# Reading an antibody interface on a bacterial thioredoxin-like protein

The target, a bacterial thioredoxin-like fold domain-containing protein: MEIKILGTGCSNCKKLEANTKEAVKELNVDAQIIKVEDIRDIMKYGVMRTPAIVINEKVKMFGKVCTVDEIKKYISDEK

The starting binder, an antibody Fv: VH: EVQLVESGGGLVQPGGSLRLSCAASEFTVSSYIMSWVRQAPGKGLEWVSVIGTKGKIEYADSVKGRFTISRDSSKNTLYLQMNSLRAEDTAVYYCAREGLYFFFDYWGQGTLVTVSS VL: DIQMTQPPSPLFASVGDRVTITCRASQSVGLGVAWYQQKPGKAPKLLIYKADNLQSGVPSRFSGSGSETEFTLTISSLQPDDFATYYCQQSWFGHWTFGQGTKVEIK

Computed backbone of the complex, before any changes:
Amino acid sequence: MEIKILGTGCSNCKKLEANTKEAVKELNVDAQIIKVEDIRDIMKYGVMRTPAIVINEKVKMFGKVCTVDEIKKYISDEK
Amino acid sequence: EVQLVESGGGLVQPGGSLRLSCAASEFTVSSYIMSWVRQAPGKGLEWVSVIGTKGKIEYADSVKGRFTISRDSSKNTLYLQMNSLRAEDTAVYYCAREGLYFFFDYWGQGTLVTVSS
Amino acid sequence: DIQMTQPPSPLFASVGDRVTITCRASQSVGLGVAWYQQKPGKAPKLLIYKADNLQSGVPSRFSGSGSETEFTLTISSLQPDDFATYYCQQSWFGHWTFGQGTKVEIK
């Protein structure tokens, strides 16, 4: 499972990454967390804001810091 | 040069409907994130709706369920269908294009919608 | 939604003045702030994007700074063409939201 965090490295992007790591740990899933920070690469996903979370190349959310529970749901939907 | 030209504004009674158009030139509408932004007379700017490059749509809470954004690639035109109009919808409506980092780099000159008895 | 707060209008200034306009976000928006200039009867014009980047064709007397919750637009030496209303706007989090605007008027 590949989880991408789209964002330019701001504090909210770091919070989303931290919540994603916690969600992965709580679900005990085998997931690689990847940061995407180049704006042109970010915009190619079709997101309209940052930060964003992408799981297995599917955009799950953009423009907010998802909670651990929300991210766990997104991960579970991909299983 | 990039241009956006809005049309379709006018006087309409409360509860009425109006369709706004935004003709684009020098770029393809479907290749950019496009928004409607409005400004009530003497007031500030308020975002209304957006359509993304992959077709994802969002609305401001104040217009959700009443307004519909769409585009027609063959006419290179953005639309805003406005139904169940209210007095508080009275504003100049701007079509705006998003550039890098999701900021509005080009704006049309606007079209006035007046909702009054 | 993230509220963007600007100082009360109008802000009175003279040609040649250094003018600063602040904008505060109710939550962190990173660098996701732009500044727009609007003159009566005209559409807004992008001046500054991503907090401190000058848009092409905008005079160098305009500059931006800030991050997270506090942002500033500066006009280093006000010109007659600069009497206008200035809006800050965030675009990275939630819906797009604008400050209420700050009108710069002749003193």

The site centers on the target's V47 to P51 loop, flanked by helical residues such as I39, R40 and M43 and by F62 on a strand. Heavy I33, V50, K56 and E58 gather around M48, while heavy F102 lies against M43 and the loop. The light chain reaches R49, P51, G63, S11 and N12.

Binder residues are labeled heavy or light and numbered sequentially along each chain; unlabeled contact partners belong to the target. All structures and binding outcomes here are computed, not measured.

## Trial 1: heavy Y101->L and light G30->K

Together, these substitutions are predicted to strongly disfavor binding. Heavy Y101 originally rests against I39, and light G30 grazes C10. The variant trades an aromatic ring for a smaller side chain and adds a long, charged one, but without a reliable pose neither can be blamed.

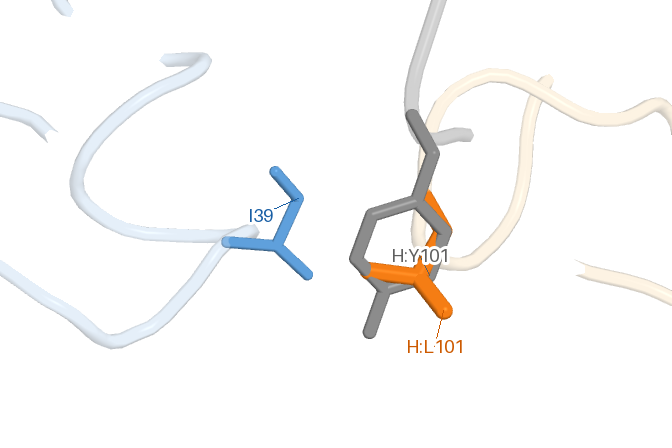
Heavy Y101->L near target I39, with the old side chain gray, the new one orange and target residues blue. Each close-up shows one of several predicted models, with close polar atoms joined by dashes; the discussion ignores those that don't recur across predictions.

## Trial 2: light G94->D

The predicted effect of light G94->D is that binding gets neither stronger nor weaker. Aspartate keeps glycine's hydrogen bonds to R49 and G63, which use the binder's backbone and need no particular side chain. Elsewhere, heavy L100 loses its contact with R40. The starting design stays.

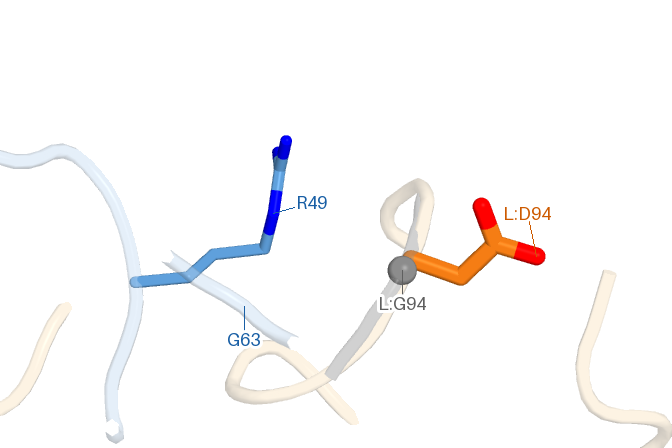
Light G94->D with target R49 and G63.

## Trial 3: heavy G52->Q and heavy G99->S

This pair gives a predicted affinity that is badly compromised. Heavy G52 and G99 only brush M48 and M43, respectively. Glycine fits tight spaces and unusual backbone angles, so either replacement could disturb its loop, though the variant's placement is too uncertain to tell.

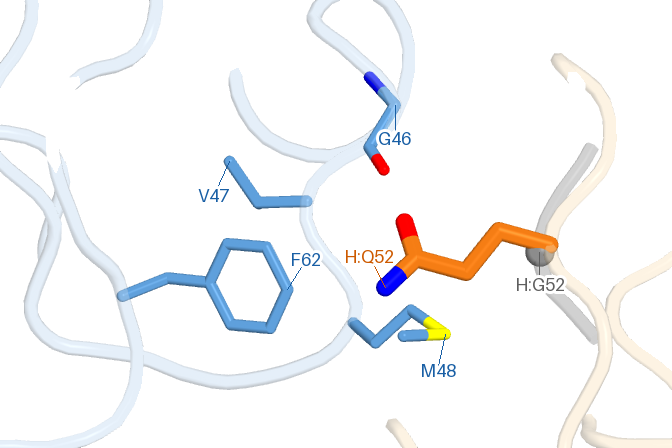
Heavy G52->Q laid onto the earlier design's pose, with target G46, V47, M48 and F62.

## Trial 4: heavy K54->A and heavy G99->T

Per the model, binding after these substitutions moves downward. Alanine removes most of the lysine side chain that lies against G46, while threonine puts a branched group where heavy G99 skims M43. No dependable pose emerges, and the two effects cannot be separated.

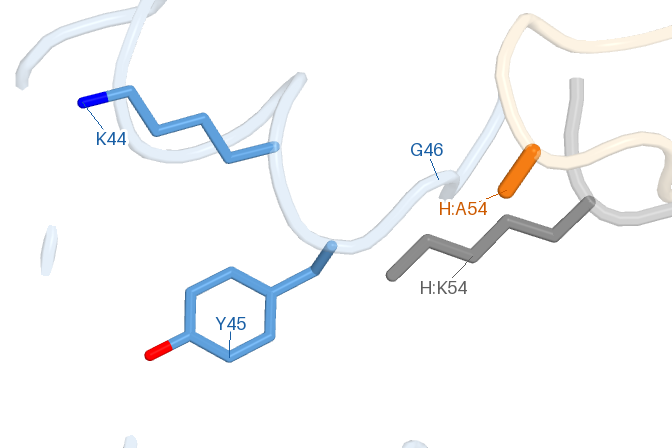
Heavy K54->A with target K44, Y45 and G46.

## Trial 5: light W96->V

All told, the light W96->V variant is predicted to bind more strongly, and it becomes the best design so far. Tryptophan presses against M48 and R49, whereas valine just reaches R49. Reduced contact does not explain a gain, but the large ring may have been crowding the target loop.

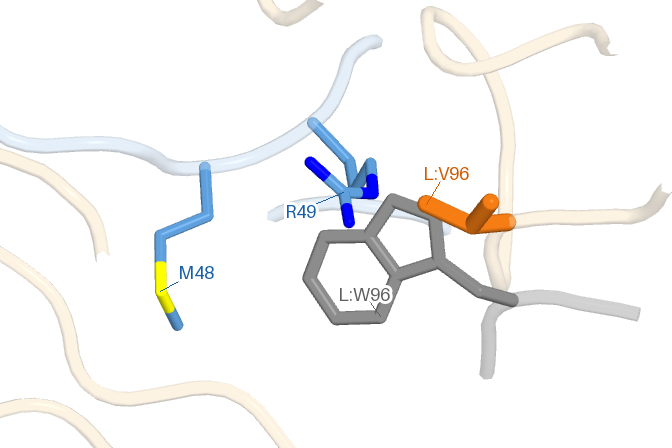
Light W96->V with target M48 and R49.

## Trial 6: heavy Y101->L

With heavy Y101->L alone, the modelled binder appears to hold the target less tightly than the best design so far. Tyrosine packs against I39, while the leucine variant has no trustworthy pose. Hydrophobicity alone seems insufficient here; the ring's reach or flat shape probably matters.

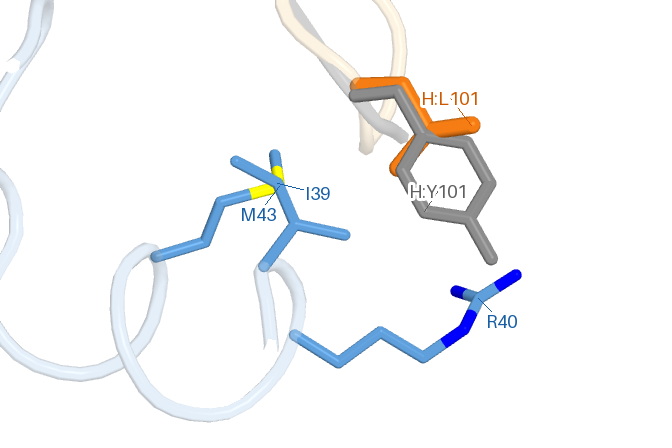
Heavy Y101->L with target I39, R40 and M43.

## Trial 7: heavy K56->F and heavy E58->W

These substitutions favor binding in the prediction, and both are carried forward. Heavy F56 keeps lysine's contacts with M48 and F62 and adds G46 and V59. Heavy E58 at this stage packs only on M48, while tryptophan also covers R49 and F62.

Aromatic rings plausibly suit this largely hydrophobic patch better than charged groups, although neither substitution can take sole credit. The gain comes despite light G94 losing its hydrogen bond to R49.

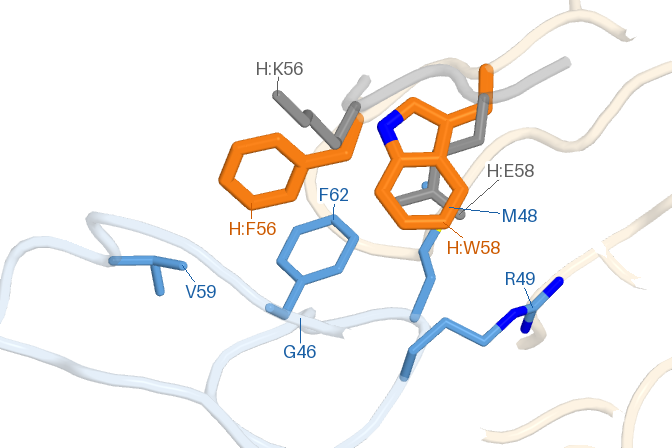
Heavy K56->F and E58->W with target G46, M48, R49, V59 and F62.

## Trial 8: heavy I33->R and heavy F56->M

The predicted effect of this pair is much weaker binding. Arginine brings a charge to where heavy I33 meets M48, and methionine replaces the ring spanning G46, M48, V59 and F62. Either could spoil the hydrophobic fit, but the pose is too uncertain to show how.

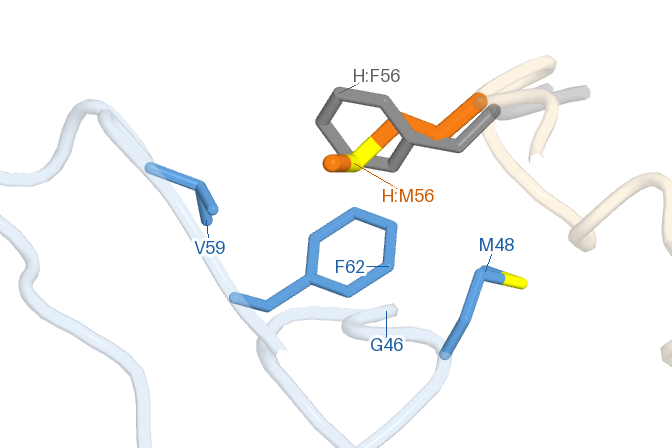
Heavy F56->M with target G46, M48, V59 and F62.

## Trial 9: heavy G99->M

Introduced alone, heavy G99->M lowers the computed affinity. Methionine makes only the same glancing contact with M43 as glycine, and heavy F102 loses its packing on V47. A side chain here may shift the heavy CDR3 loop without offering anything in return.

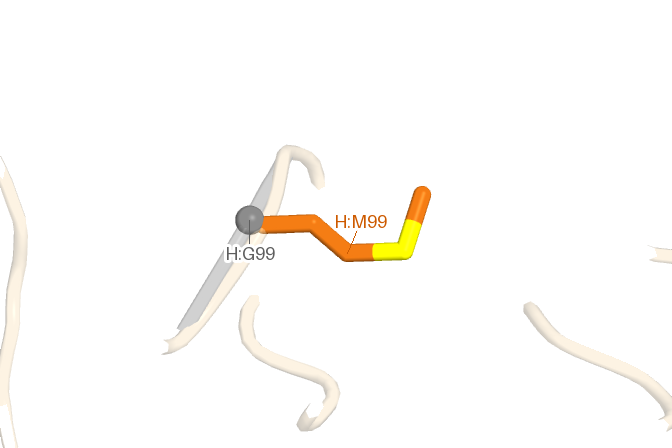
Heavy G99->M, with no target residue close enough to be drawn.

## Trial 10: heavy I51->F and heavy G99->S

Per the model, binding falls below that of the best design so far. Heavy F51, like isoleucine, hardly touches M48, and heavy S99 lacks even glycine's faint contact with M43. Heavy F102 again loses V47. That echo suggests position 99 prefers glycine, though heavy F51 may contribute.

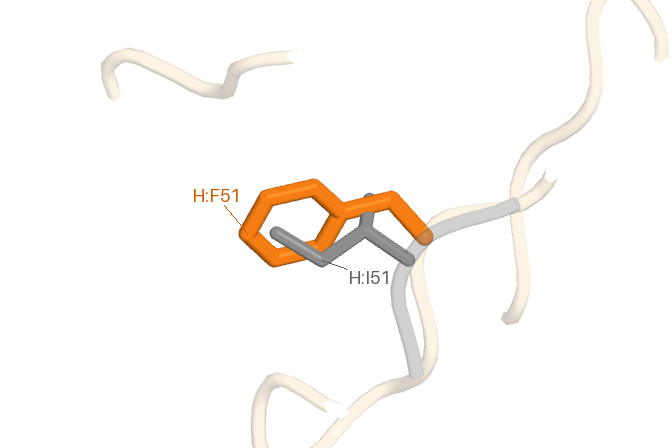
Heavy I51->F, with no target residue close enough to be drawn.

## Trial 11: light L31->E and light G94->D

This variant is predicted to bind more strongly, so both substitutions are kept. Light position 31 has no stable target contact before or after, and light D94 retains the backbone hydrogen bond with G63. These contacts do not explain the gain. Added negative charge might complement the target's basic residues, but light G94->D was neutral on the starting design and light L31->E is untested alone.

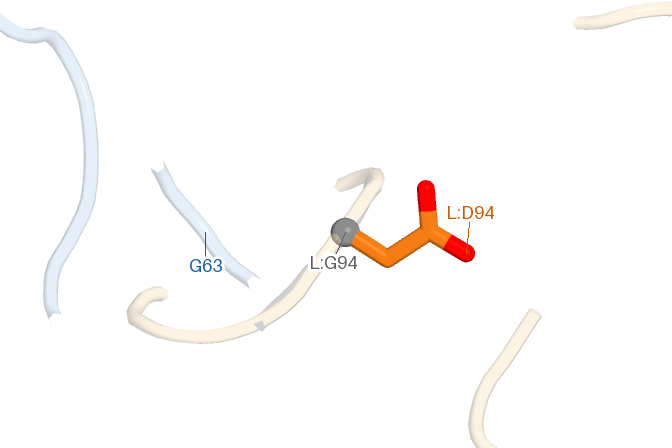
Light G94->D with target G63.

## Trial 12: heavy F56->N

With heavy F56->N, the binder appears to bind less tightly in the model. Asparagine still meets M48 and F62 but gives up G46 and V59, and heavy K54 loses Y45. This isolated change supports the idea that the patch prefers a broad, nonpolar ring to a short, polar side chain.

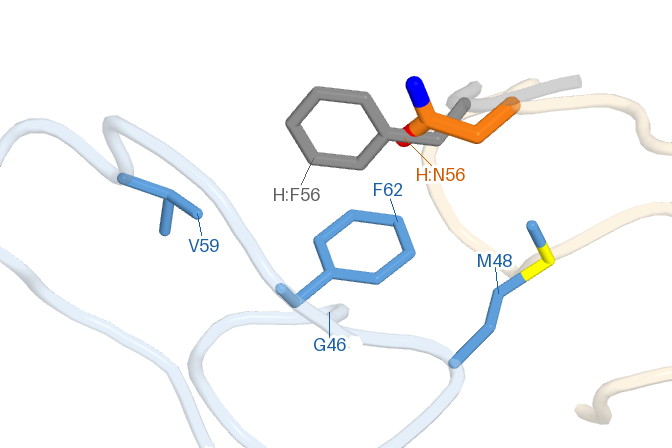
Heavy F56->N with target G46, M48, V59 and F62.

## Trial 13: heavy I33->E and light S91->A

The prediction is that this pair strongly disfavors binding. Heavy E33 still packs on M48, but now sets a charge against a nonpolar side chain. Light S91's backbone hydrogen bond to R49 gives way to faint alanine contacts with M48 and R49.

Heavy L100 also loses R40, and heavy F102 loses V47 and R49. Both charged replacements of heavy I33 fare poorly, which suggests a hydrophobic preference, though each comes with a second substitution.

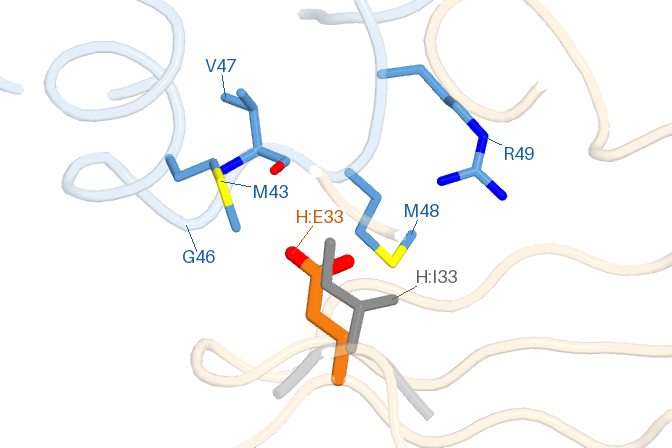
Heavy I33->E with target M43, G46, V47, M48 and R49.

## Trial 14: light F93->I

The predicted effect of light F93->I is stronger binding, and the substitution is carried forward. Phenylalanine packs against N12, P51 and G63, while isoleucine only skims these and T50. Heavy Y101 gains contact with T8, and light W92 loses a backbone hydrogen bond with T50. As at light 96, less bulk may let the whole interface settle better.

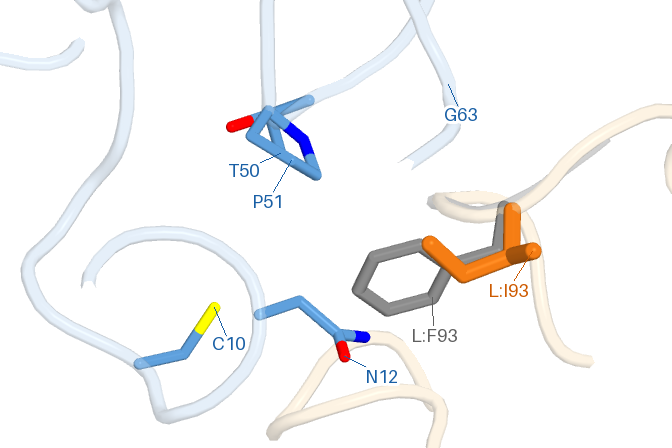
Light F93->I with target C10, N12, T50, P51 and G63.

## Trial 15: light D94->L

Light D94->L leaves the predicted affinity sharply compromised, and is not kept. Leucine packs on M48 but loses aspartate's backbone hydrogen bonds to R49 and G63, although light I93 picks one up to R49. Heavy K54 loses Y45, heavy F56 loses V59 and heavy W58 loses M48. Glycine and aspartate both accommodate tight turns, so leucine may reshape the loop and displace the heavy chain from M48.

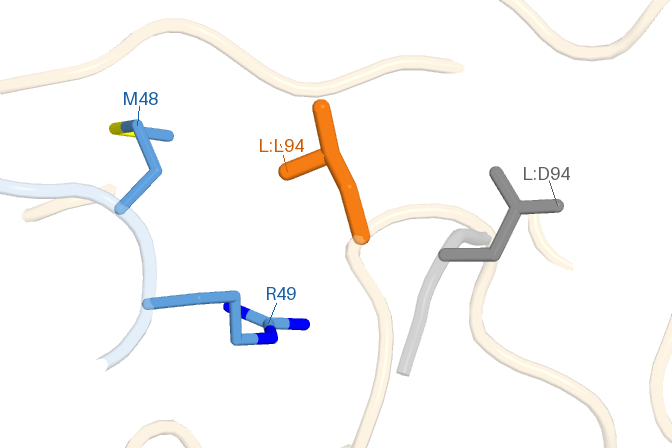
Light D94->L with target M48 and R49, the old binder laid onto the new pose.

## The final design and what the target wants

The best design overall comes from trial 14: VH: EVQLVESGGGLVQPGGSLRLSCAASEFTVSSYIMSWVRQAPGKGLEWVSVIGTKGFIWYADSVKGRFTISRDSSKNTLYLQMNSLRAEDTAVYYCAREGLYFFFDYWGQGTLVTVSS VL: DIQMTQPPSPLFASVGDRVTITCRASQSVGEGVAWYQQKPGKAPKLLIYKADNLQSGVPSRFSGSGSETEFTLTISSLQPDDFATYYCQQSWIDHVTFGQGTKVEIK

It carries heavy K56->F and E58->W, plus light L31->E, F93->I, G94->D and W96->V. It is predicted to bind far better than the start, with a confidently modelled interface.

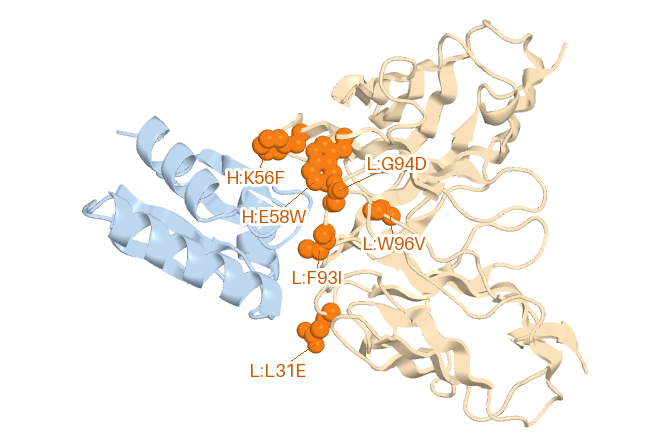
The final complex, with the target pale blue, the binder pale orange and side chains that differ from the start as orange spheres.

The predictions favor a hydrophobic cradle for M48, built from heavy I33 and V50 and aromatics at heavy 56 and 58 that also cover F62. Heavy F102 spans M43 and V47 through T50, heavy L100 meets R40, and tyrosine at heavy 101 reaches T8 and I39. Heavy K54 lies along Y45 and G46 and hydrogen bonds to K44's backbone.

Polar contacts complete the modelled fit. R49 forms a salt bridge with heavy E98 and hydrogen bonds with the backbones of light S91 and D94. Light D94 also pairs with G63, while light S28 and E68 hold N12 and S11. Light 93 and 96 do better with modest aliphatic side chains than with rings, and light 94 accepts glycine or aspartate.

The predictions argue against leucine at heavy 101 or light 94, a small polar residue at heavy 56, and replacing heavy G99. More tentatively, they also discourage charge at heavy 33.